Designing a minibinder against a thioredoxin domain-containing protein

The target is a thioredoxin domain-containing protein from Actinomycetes: MTPRARRLTAGLALACSVVLGTAGCSSLRGTDDGVTYIQGGGAVSEYAPDEREEPVVLRDQPTTTGGTVSIEPGTVTVVNVWWSGCGPCRTEMPLLTEADRELGDSVDFVGINIRDTSATQAATFERARGVDYPSIYAPDGRALLAFSGSVAPQTMPSTAVLDTEGRVAAVISGEIPSKQTLLDVVETVVEEG

The starting binder: QEYELTENQALSFYMFMSDYDGNVEEAKKKIKEIKNGDLIIKFGDMEFQLYRKDDKYYVKRIK

Modelled complex:
């Protein structure tokens, strides 16, 4: 039975090739830069550190209230893209405000306001929602160009979570499903660094 | 002023600034079809020209 035992050994070598095929059963390899799942009306995409791309850097940007704010490496940063004509933006802002207060100094929150040709209108909308973190005033969408990689936010609203190196670690596309969803995503990124 | 864009930046700009509410894959096809031409993006009183030159994407505000 030595010839059949050798063929079984060769079959095990081919089974090792099939085991490499189970690594291929990860239908996500080679075509997917992260893990995406749907919650409520939005999709949550999370990216491992080795999947993250160019830092998001925006220095000395005008805010809706007349001062300036920067987005730059150093602190885990939640970036929310919004405008005053957006119903889902209005709905989610209390969740963002509560998460900001709960996370304190360990995480920065910064809005990016687009489309609003009145900074006063944008600021009034934020104040009515209790928002006390700054928003970059960028009615022409120029601030969006800081997102140069494949993981840029693409829907209204979008919320990006930047790691301490300023790279996009997660994107919530559409309305944030719950405060807990946002906190869970952010805390994962905070625990990395 | 003119800004050079990656394909993903062009996609994001198109989707955010054109009040686009459609399929992402359809939007990807639309910006890839910009060849030797341009796409005019309008929102309110703002207009932008998104165009392709030498296999690179560019945007500038025209209103």
């Amino acid at each position: 039975m030595t010839p059949r035992a050798r063929r079984l050994t060769a079959g095990l070598a081919l089974a090792c090739s099939v085991v490499l095929g189970t690594a291929g059963c990860s239908s996500l390899r080679g075509t997917d830069d992260g893990v995406t799942y749907i919650q409520g009306g939005g999709a949550v995409s999370e990216y491992a550190p080795d999947e993250r791309e160019e830092p998001v850097v925006l220095r000395d940007q005008p805010t809706t209230t007349g001062g300036t704010v920067s987005i730059e490496p150093g602190t885990v940063t939640v970036v929310n893209v919004w405008w005053s004509g957006c119903g889902p933006c209005r709905t989610e802002m209390p969740l963002l405000t509560e998460a900001d207060r709960e996370l304190g100094d360990s995480v920065d929150f910064v809005g990016i306001n687009i489309r609003d040709t009145s900074a006063t209108q944008a600021a009034t909308f934020e104040r009515a929602r209790g928002v006390d973190y700054p928003s970059i005033y960028a009615p022409d969408g120029r601030a969006l160009l800081a997102f140069s990689g494949s993981v840029a936010p693409q829907t209204m609203p979008s919320t990006a979570v930047l790691d301490t190196e300023g790279r996009v670690a997660a994107v919530i596309s559409g309305e944030i499903p719950s405060k807990q969803t946002l906190l869970d995503v952010v805390e994962t990124v905070v625990e990395e660094g | 002023q003119e800004y050079e864009l990656t394909e993903n930046q062009a996609l994001s700009f198109y989707m955010f600034m054109s009040d686009y509410d459609g399929n992402v894959e359809e939007a990807k096809k639309k910006i890839k079809e910009i060849k030797n031409g341009d796409l005019i993006i309008k929102f309110g009183d703002m207009e932008f020209q998104l165009y392709r030159k030498d296999d690179k994407y560019y945007v500038k505000r025209i209103k």

Every structure and binding effect here is computed rather than measured, and may be mistaken.

What should we expect from Y3->Q, S12->A and F13->S in the starting binder? On its first strand, Y3 hydrogen-bonds to the target's R142 and lies against L145. On its first helix, S12 bonds to the target's P153 backbone and F13 covers G141. Binding is expected to diminish greatly, and no reliable complex emerges. Removing both aromatic rings and the serine hydroxyl probably costs packing and hydrogen bonding together.

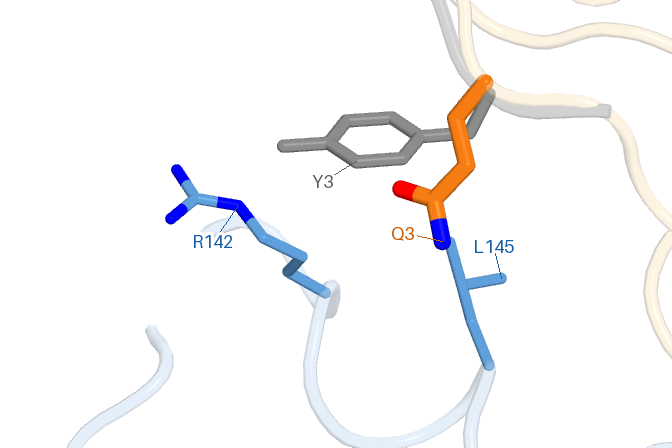
Y3->Q beside the target's R142 and L145, overlaid on the earlier pose, with the old side chain gray, the new one orange and target residues blue. Throughout, dashed lines are the polar contacts of just the one model drawn; the description keeps to bonds found in a majority of the models.

What is the verdict on L5->Y, F48->R and R61->L? All sit on binder strands: L5 rests on the target's L145, F48 rests on D140, and R61 only grazes D140. Unfavorable: predicted binding is weaker, with no dependable placement. Arginine might seem a natural partner for D140, but any benefit fails to show in this combination.

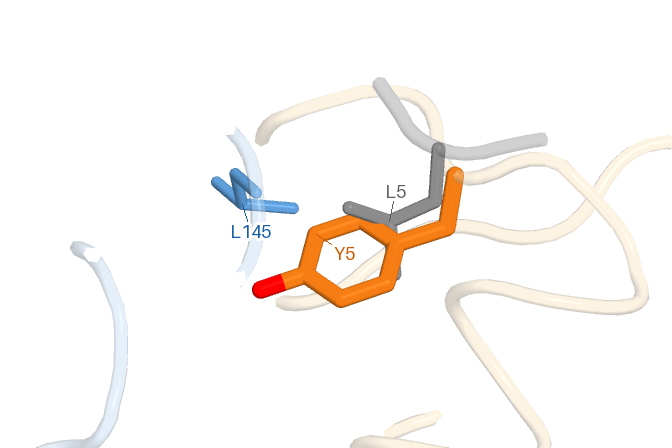
L5->Y beside the target's L145.

Are N8->T, M15->N and F16->K favorable changes to the first helix? N8 bonds to the target's G149 backbone, M15 leans on Q154, and F16 fills a pocket lined by V81, I114, L144 and P153 through M156. No, predicted binding is far worse, and the pose is uncertain. Burying a charged lysine among largely nonpolar groups is a plausible cause, though it is not tested alone.

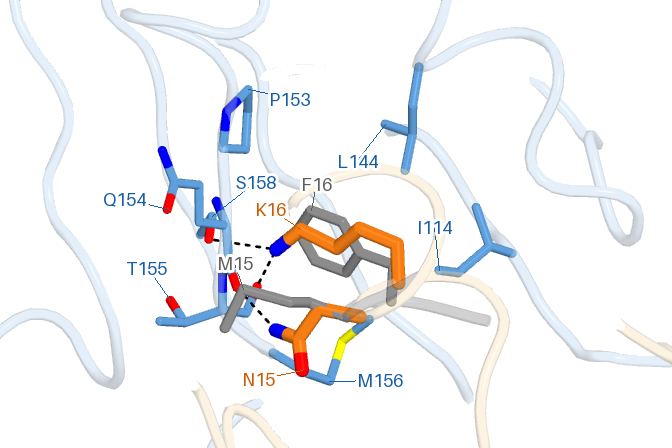
F16->K and M15->N, with the target's I114, L144, P153 through M156 and S158.

Does F48->Y, on the third strand where the ring meets the target's D140, give a stronger binder than the running best? No, it is predicted to be much weaker, with no trustworthy pose. A single added hydroxyl is responsible. Perhaps it lacks room or a partner, but the contacts do not say.

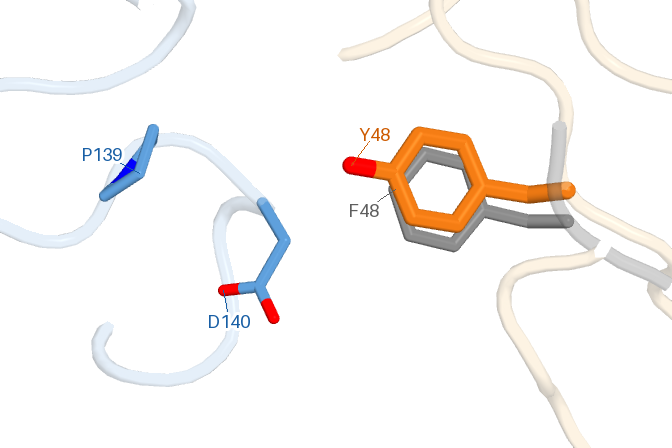
F48->Y near the target's P139 and D140.

Would we regret ordering N8->E, M15->F and F43->Y? The binder's N8 touches the target's G149 and S150, M15 touches Q154, and F43, on the second strand, lies against W83 and R115. Probably: predicted binding falls sharply, and the docking is unresolved. Glutamate lacks asparagine's side-chain hydrogen-bond donor, which may matter, though either new ring could also be at fault.

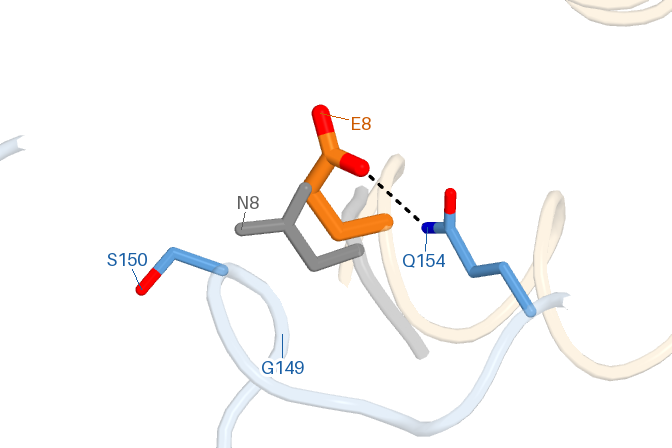
N8->E near the target's G149, S150 and Q154.

Are L5->E, F16->A and M17->R likely to strengthen binding? L5 covers the target's L145, F16 occupies the pocket, and its helix neighbor M17 spans I114, R115, D140 and G141. No, they probably weaken it greatly, and no convincing complex forms. Alanine would leave the pocket mostly empty, while the other substitutions put charges where greasy side chains fitted.

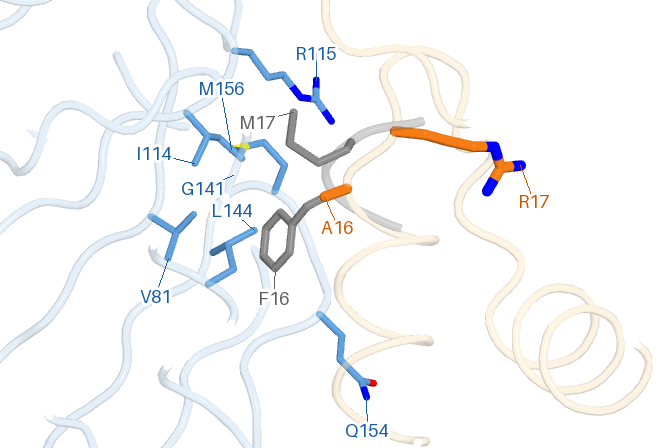
F16->A and M17->R overlaid on the earlier pose, with the target's V81, I114, R115, G141, L144, Q154 and M156.

What effect should Q9->E, S12->N and F16->I have? Along the binder's first helix, Q9 bonds to the target's L145 backbone, S12 bonds to the P153 backbone, and F16 sits in the pocket. They are expected to diminish binding. E9 still touches the target's S148 but loses its bond, presumably because glutamate cannot donate to a carbonyl. N12 bonds to G149 and Q154 instead of P153, and I16 no longer reaches I114 or M156.

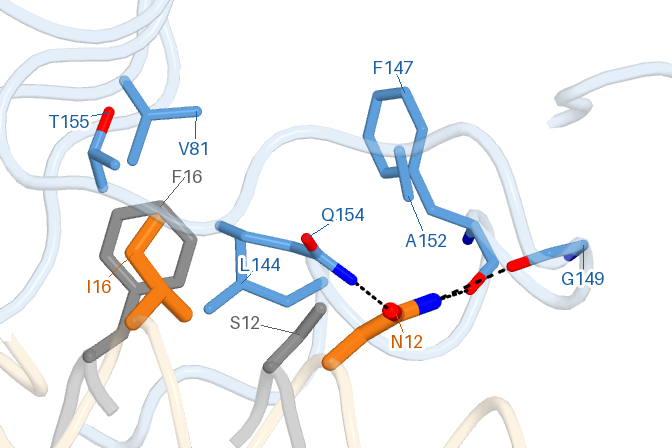
F16->I and S12->N among the target's V81, L144, F147, G149, A152, Q154 and T155.

How do we judge Q9->E with D19->F and R52->Y? Q9 bonds to the target's L145 backbone, D19 forms a salt bridge from a loop to R115, and R52, on the third strand, has no lasting contact. Unfavorable: modelled binding is much weaker, and the placement is unreliable. Giving up the salt bridge along with the glutamine's donor is a likely explanation.

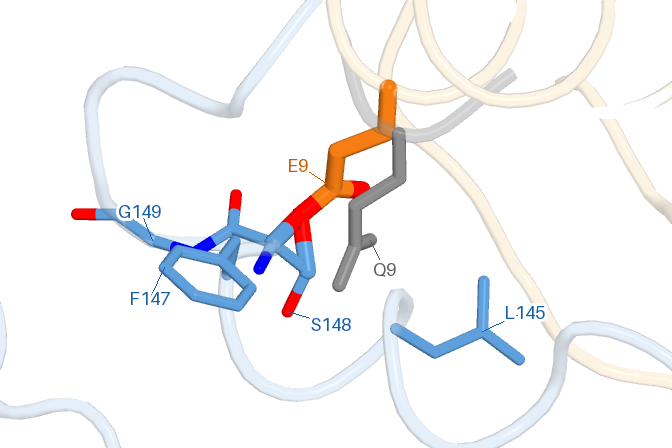
Q9->E beside the target's L145, F147, S148 and G149.

Is F43->Q, which replaces the second-strand ring lying against the target's W83 and R115, a favorable change? Yes, predicted binding improves, and this variant becomes the running best. Q43 gives up W83 but stays against R115 and now hydrogen-bonds to it, while the binder's N8 stops packing against G149. A neutral amide seems to suit this arginine better than a ring does.

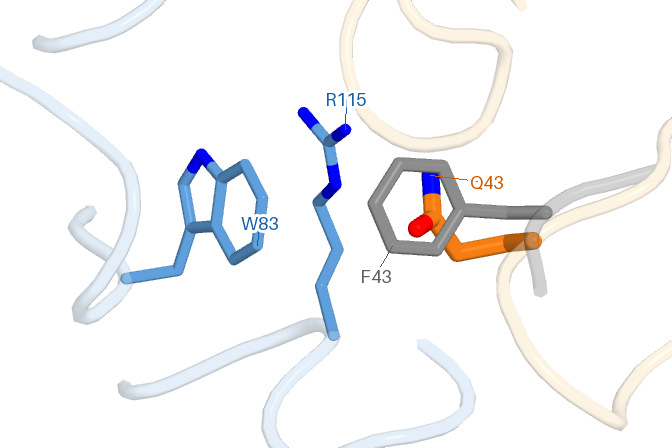
F43->Q beside the target's W83 and R115.

Does Q9->Y outbind the new running best, in which the glutamine bonds to the target's L145 backbone and touches S148? No, it is predicted to bind far more weakly, with no settled pose. The bulky ring probably cannot reproduce the amide's bond. The glutamate variants also fared poorly, consistent with a need for a slender donor here.

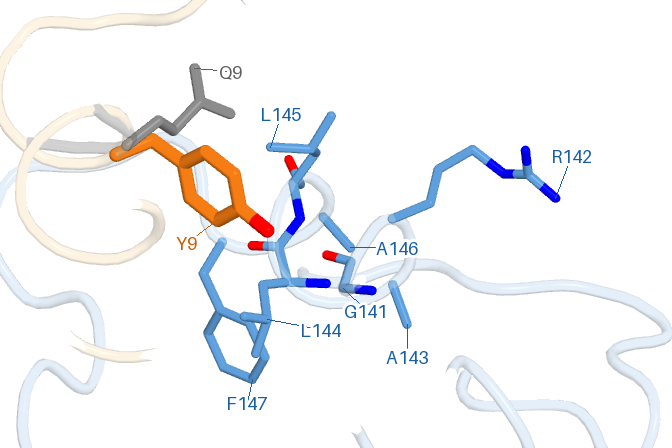
Q9->Y overlaid on the earlier pose, with the target's G141 through F147.

Would we be sorry to order L5->I, N8->S and Q43->E? L5 touches the target's L145, N8 touches S150, and Q43 bonds to R115. Probably, since predicted binding gets much worse. Yet I5 keeps L145, S8 meets G149 instead of S150, and E43 forms a salt bridge with R115. These contacts do not explain the drop, and a new salt bridge evidently guarantees nothing.

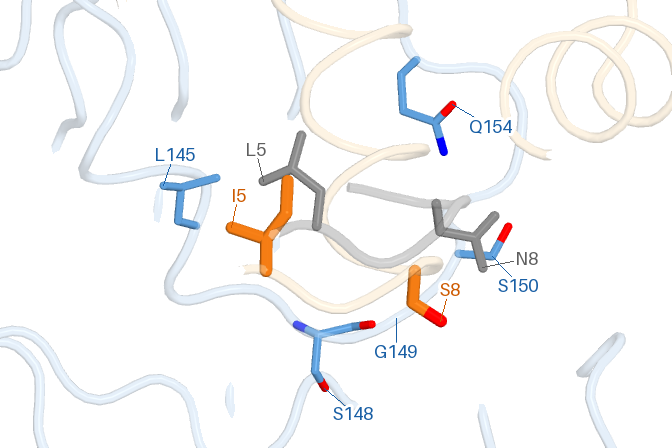
N8->S and L5->I, with the target's L145, S148, G149, S150 and Q154.

Should L5->M, F16->L and R61->N strengthen binding? L5 rests on the target's L145, F16 fills the pocket, and R61 brushes D140 from the fourth strand. Yes, likely, and all three enter the running best. M5 keeps L145, and N61 makes no steady contact. L16 retains L144 and P153 through M156, but loses V81, I114 and a backbone bond to R115. The binder's M17 gains the target's L144, while N8 loses S150. Leucine favors helices more than isoleucine does and may let this one seat better, though no substitution earns the credit alone.

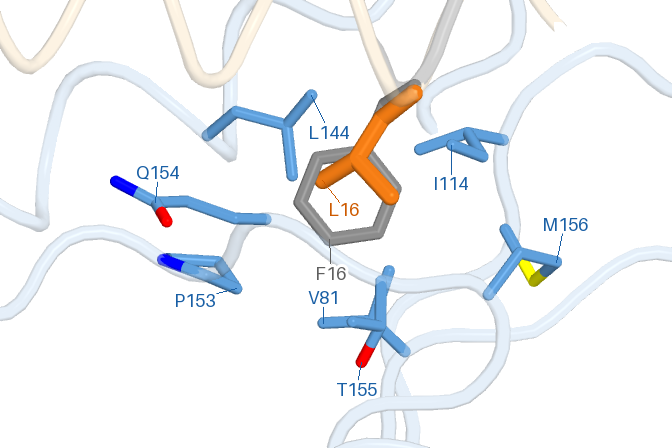
F16->L among the target's V81, I114, L144 and P153 through M156.

What do we expect of Y3->F, N8->E and L16->D? Y3 bonds to the target's R142, N8 bonds to the G149 backbone, and L16 sits in the pocket. Binding is expected to diminish severely, and the model cannot place the binder with confidence. Burying aspartate is probably costly, and the tyrosine hydroxyl and asparagine amide disappear too.

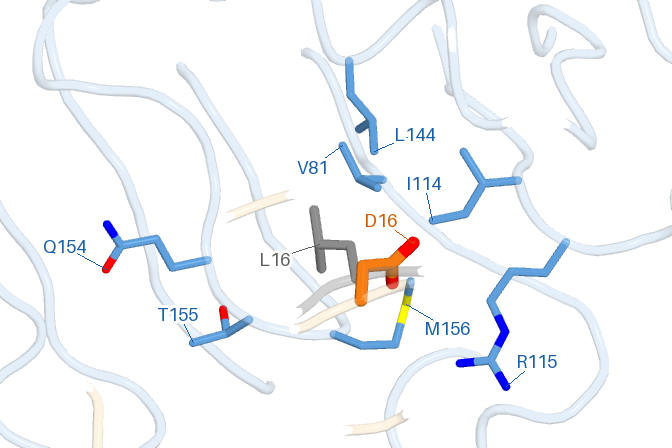
L16->D overlaid on the earlier pose, with the target's V81, I114, R115, L144, Q154, T155 and M156.

And the verdict on Y3->F, F13->L and L16->R? Y3 meets the target's R142 and L145, F13 covers G141, and L16 lies against L144 and P153 through M156. Unfavorable: far weaker predicted binding, without a credible pose. The pocket seems to reject either charge, although each charged replacement has come with other substitutions.

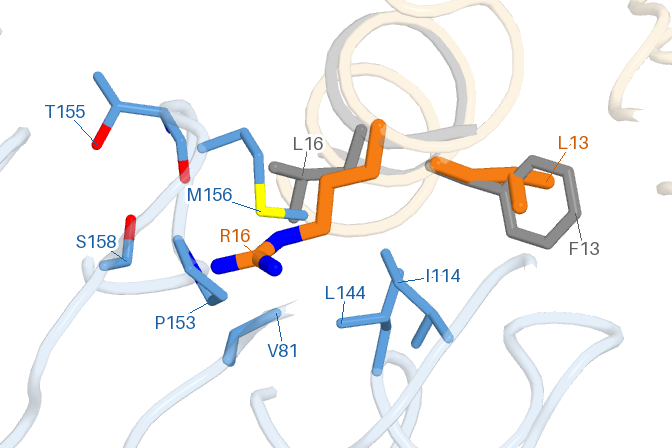
L16->R and F13->L overlaid on the earlier pose, with the target's V81, I114, L144, P153, T155, M156 and S158.

Would F13->L, D19->E and K28->E be favorable? F13 covers the target's G141, D19 pairs with R115, and K28, on the second helix, has no regular partner. No, they are predicted to be strongly unfavorable. L13 still meets G141, E19 keeps the salt bridge, and E28 skims the target's R29 and G30. The binder's L11 gains contact with Q154, while M17 loses L144. A flat ring may cover glycine better than leucine can, but the contacts leave so large a loss unexplained.

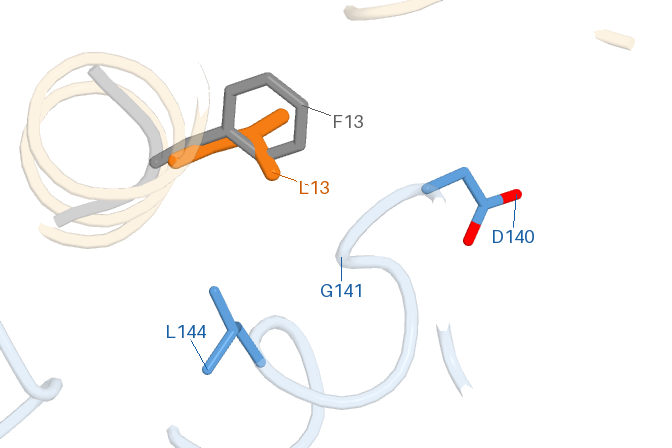
F13->L near the target's D140, G141 and L144.

Do Y3->G, M15->R and M17->A make a stronger binder than the running best? Y3 holds the target's R142 and L145, M15 touches Q154, and M17 stretches across I114, R115, D140, G141 and L144. No, a much weaker one is predicted, with its position in doubt. Glycine and alanine probably strip away too much packing surface.

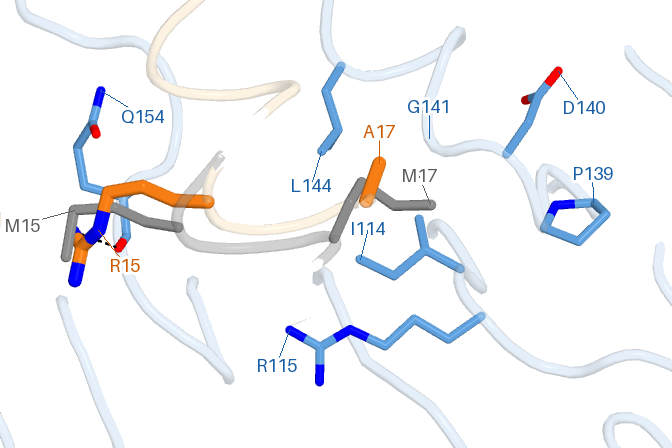
M17->A and M15->R, with the target's I114, R115, P139, D140, G141, L144 and Q154.

Would we regret Y20->D, in a binder loop, with Y51->F and R52->F on the third strand, where none of the old residues steadily touches the target? No, predicted binding improves, and all three are kept. The new residues make no steady contact either, but the binder's N8 now touches the target's S150 and bonds to its backbone. The benefit may be indirect, through the binder's shape or charge.

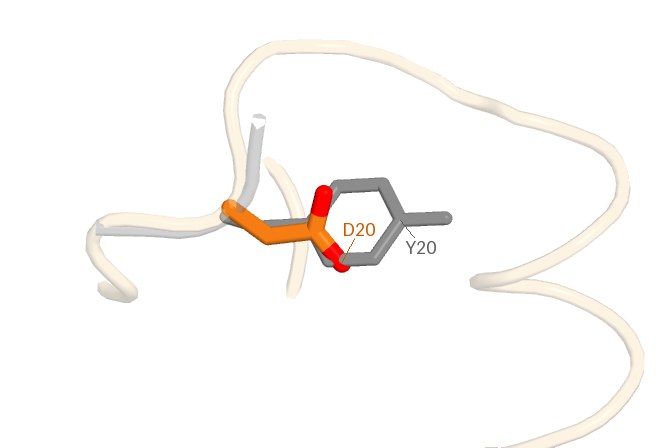
Y20->D, with no target residue close enough to be drawn.

That variant is the best overall, with a confidently modelled interface and far better predicted binding than the start. It carries L5->M, F16->L, Y20->D, F43->Q, Y51->F, R52->F and R61->N: QEYEMTENQALSFYMLMSDDDGNVEEAKKKIKEIKNGDLIIKQGDMEFQLFFKDDKYYVKNIK

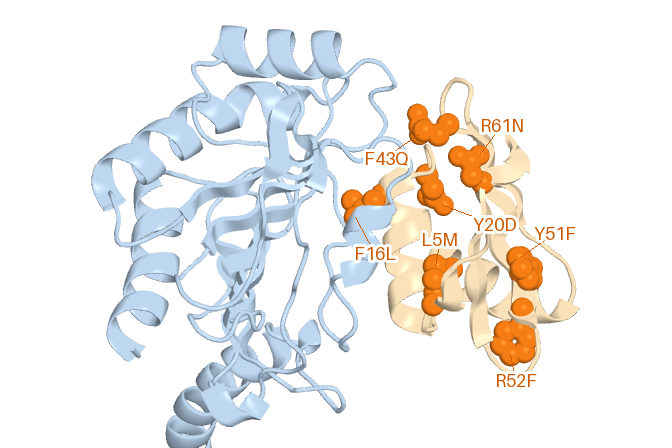
The final complex, with the target pale blue, the binder pale orange and side chains that differ from the start as orange spheres.

So what does this target want? The predictions favor a nonpolar core on the binder's first helix: L16 in the pocket formed by the target's V81, L144 and P153 through M156, M17 beside it across I114 and L144, and F13 over G141. On the strands, they favor Y3 against the target's R142, M5 on L145, and M46 and F48 around D140.

Around that core, they favor neutral polar side chains that bond to the target's backbone: N8 to G149 and S150, Q9 to L145 and F147, and S12 to P153. The binder's M15 leans on Q154, and the target's R115 is well served by a salt bridge from D19 and a glutamine at binder position 43.

The clearest things to avoid, each tested alone, are tyrosine at binder positions 9 and 48. Variants with a charge or alanine at 16 or 17, or with a replacement for Y3, N8 or F13, are also predicted to bind worse, though those warnings rest on combined substitutions.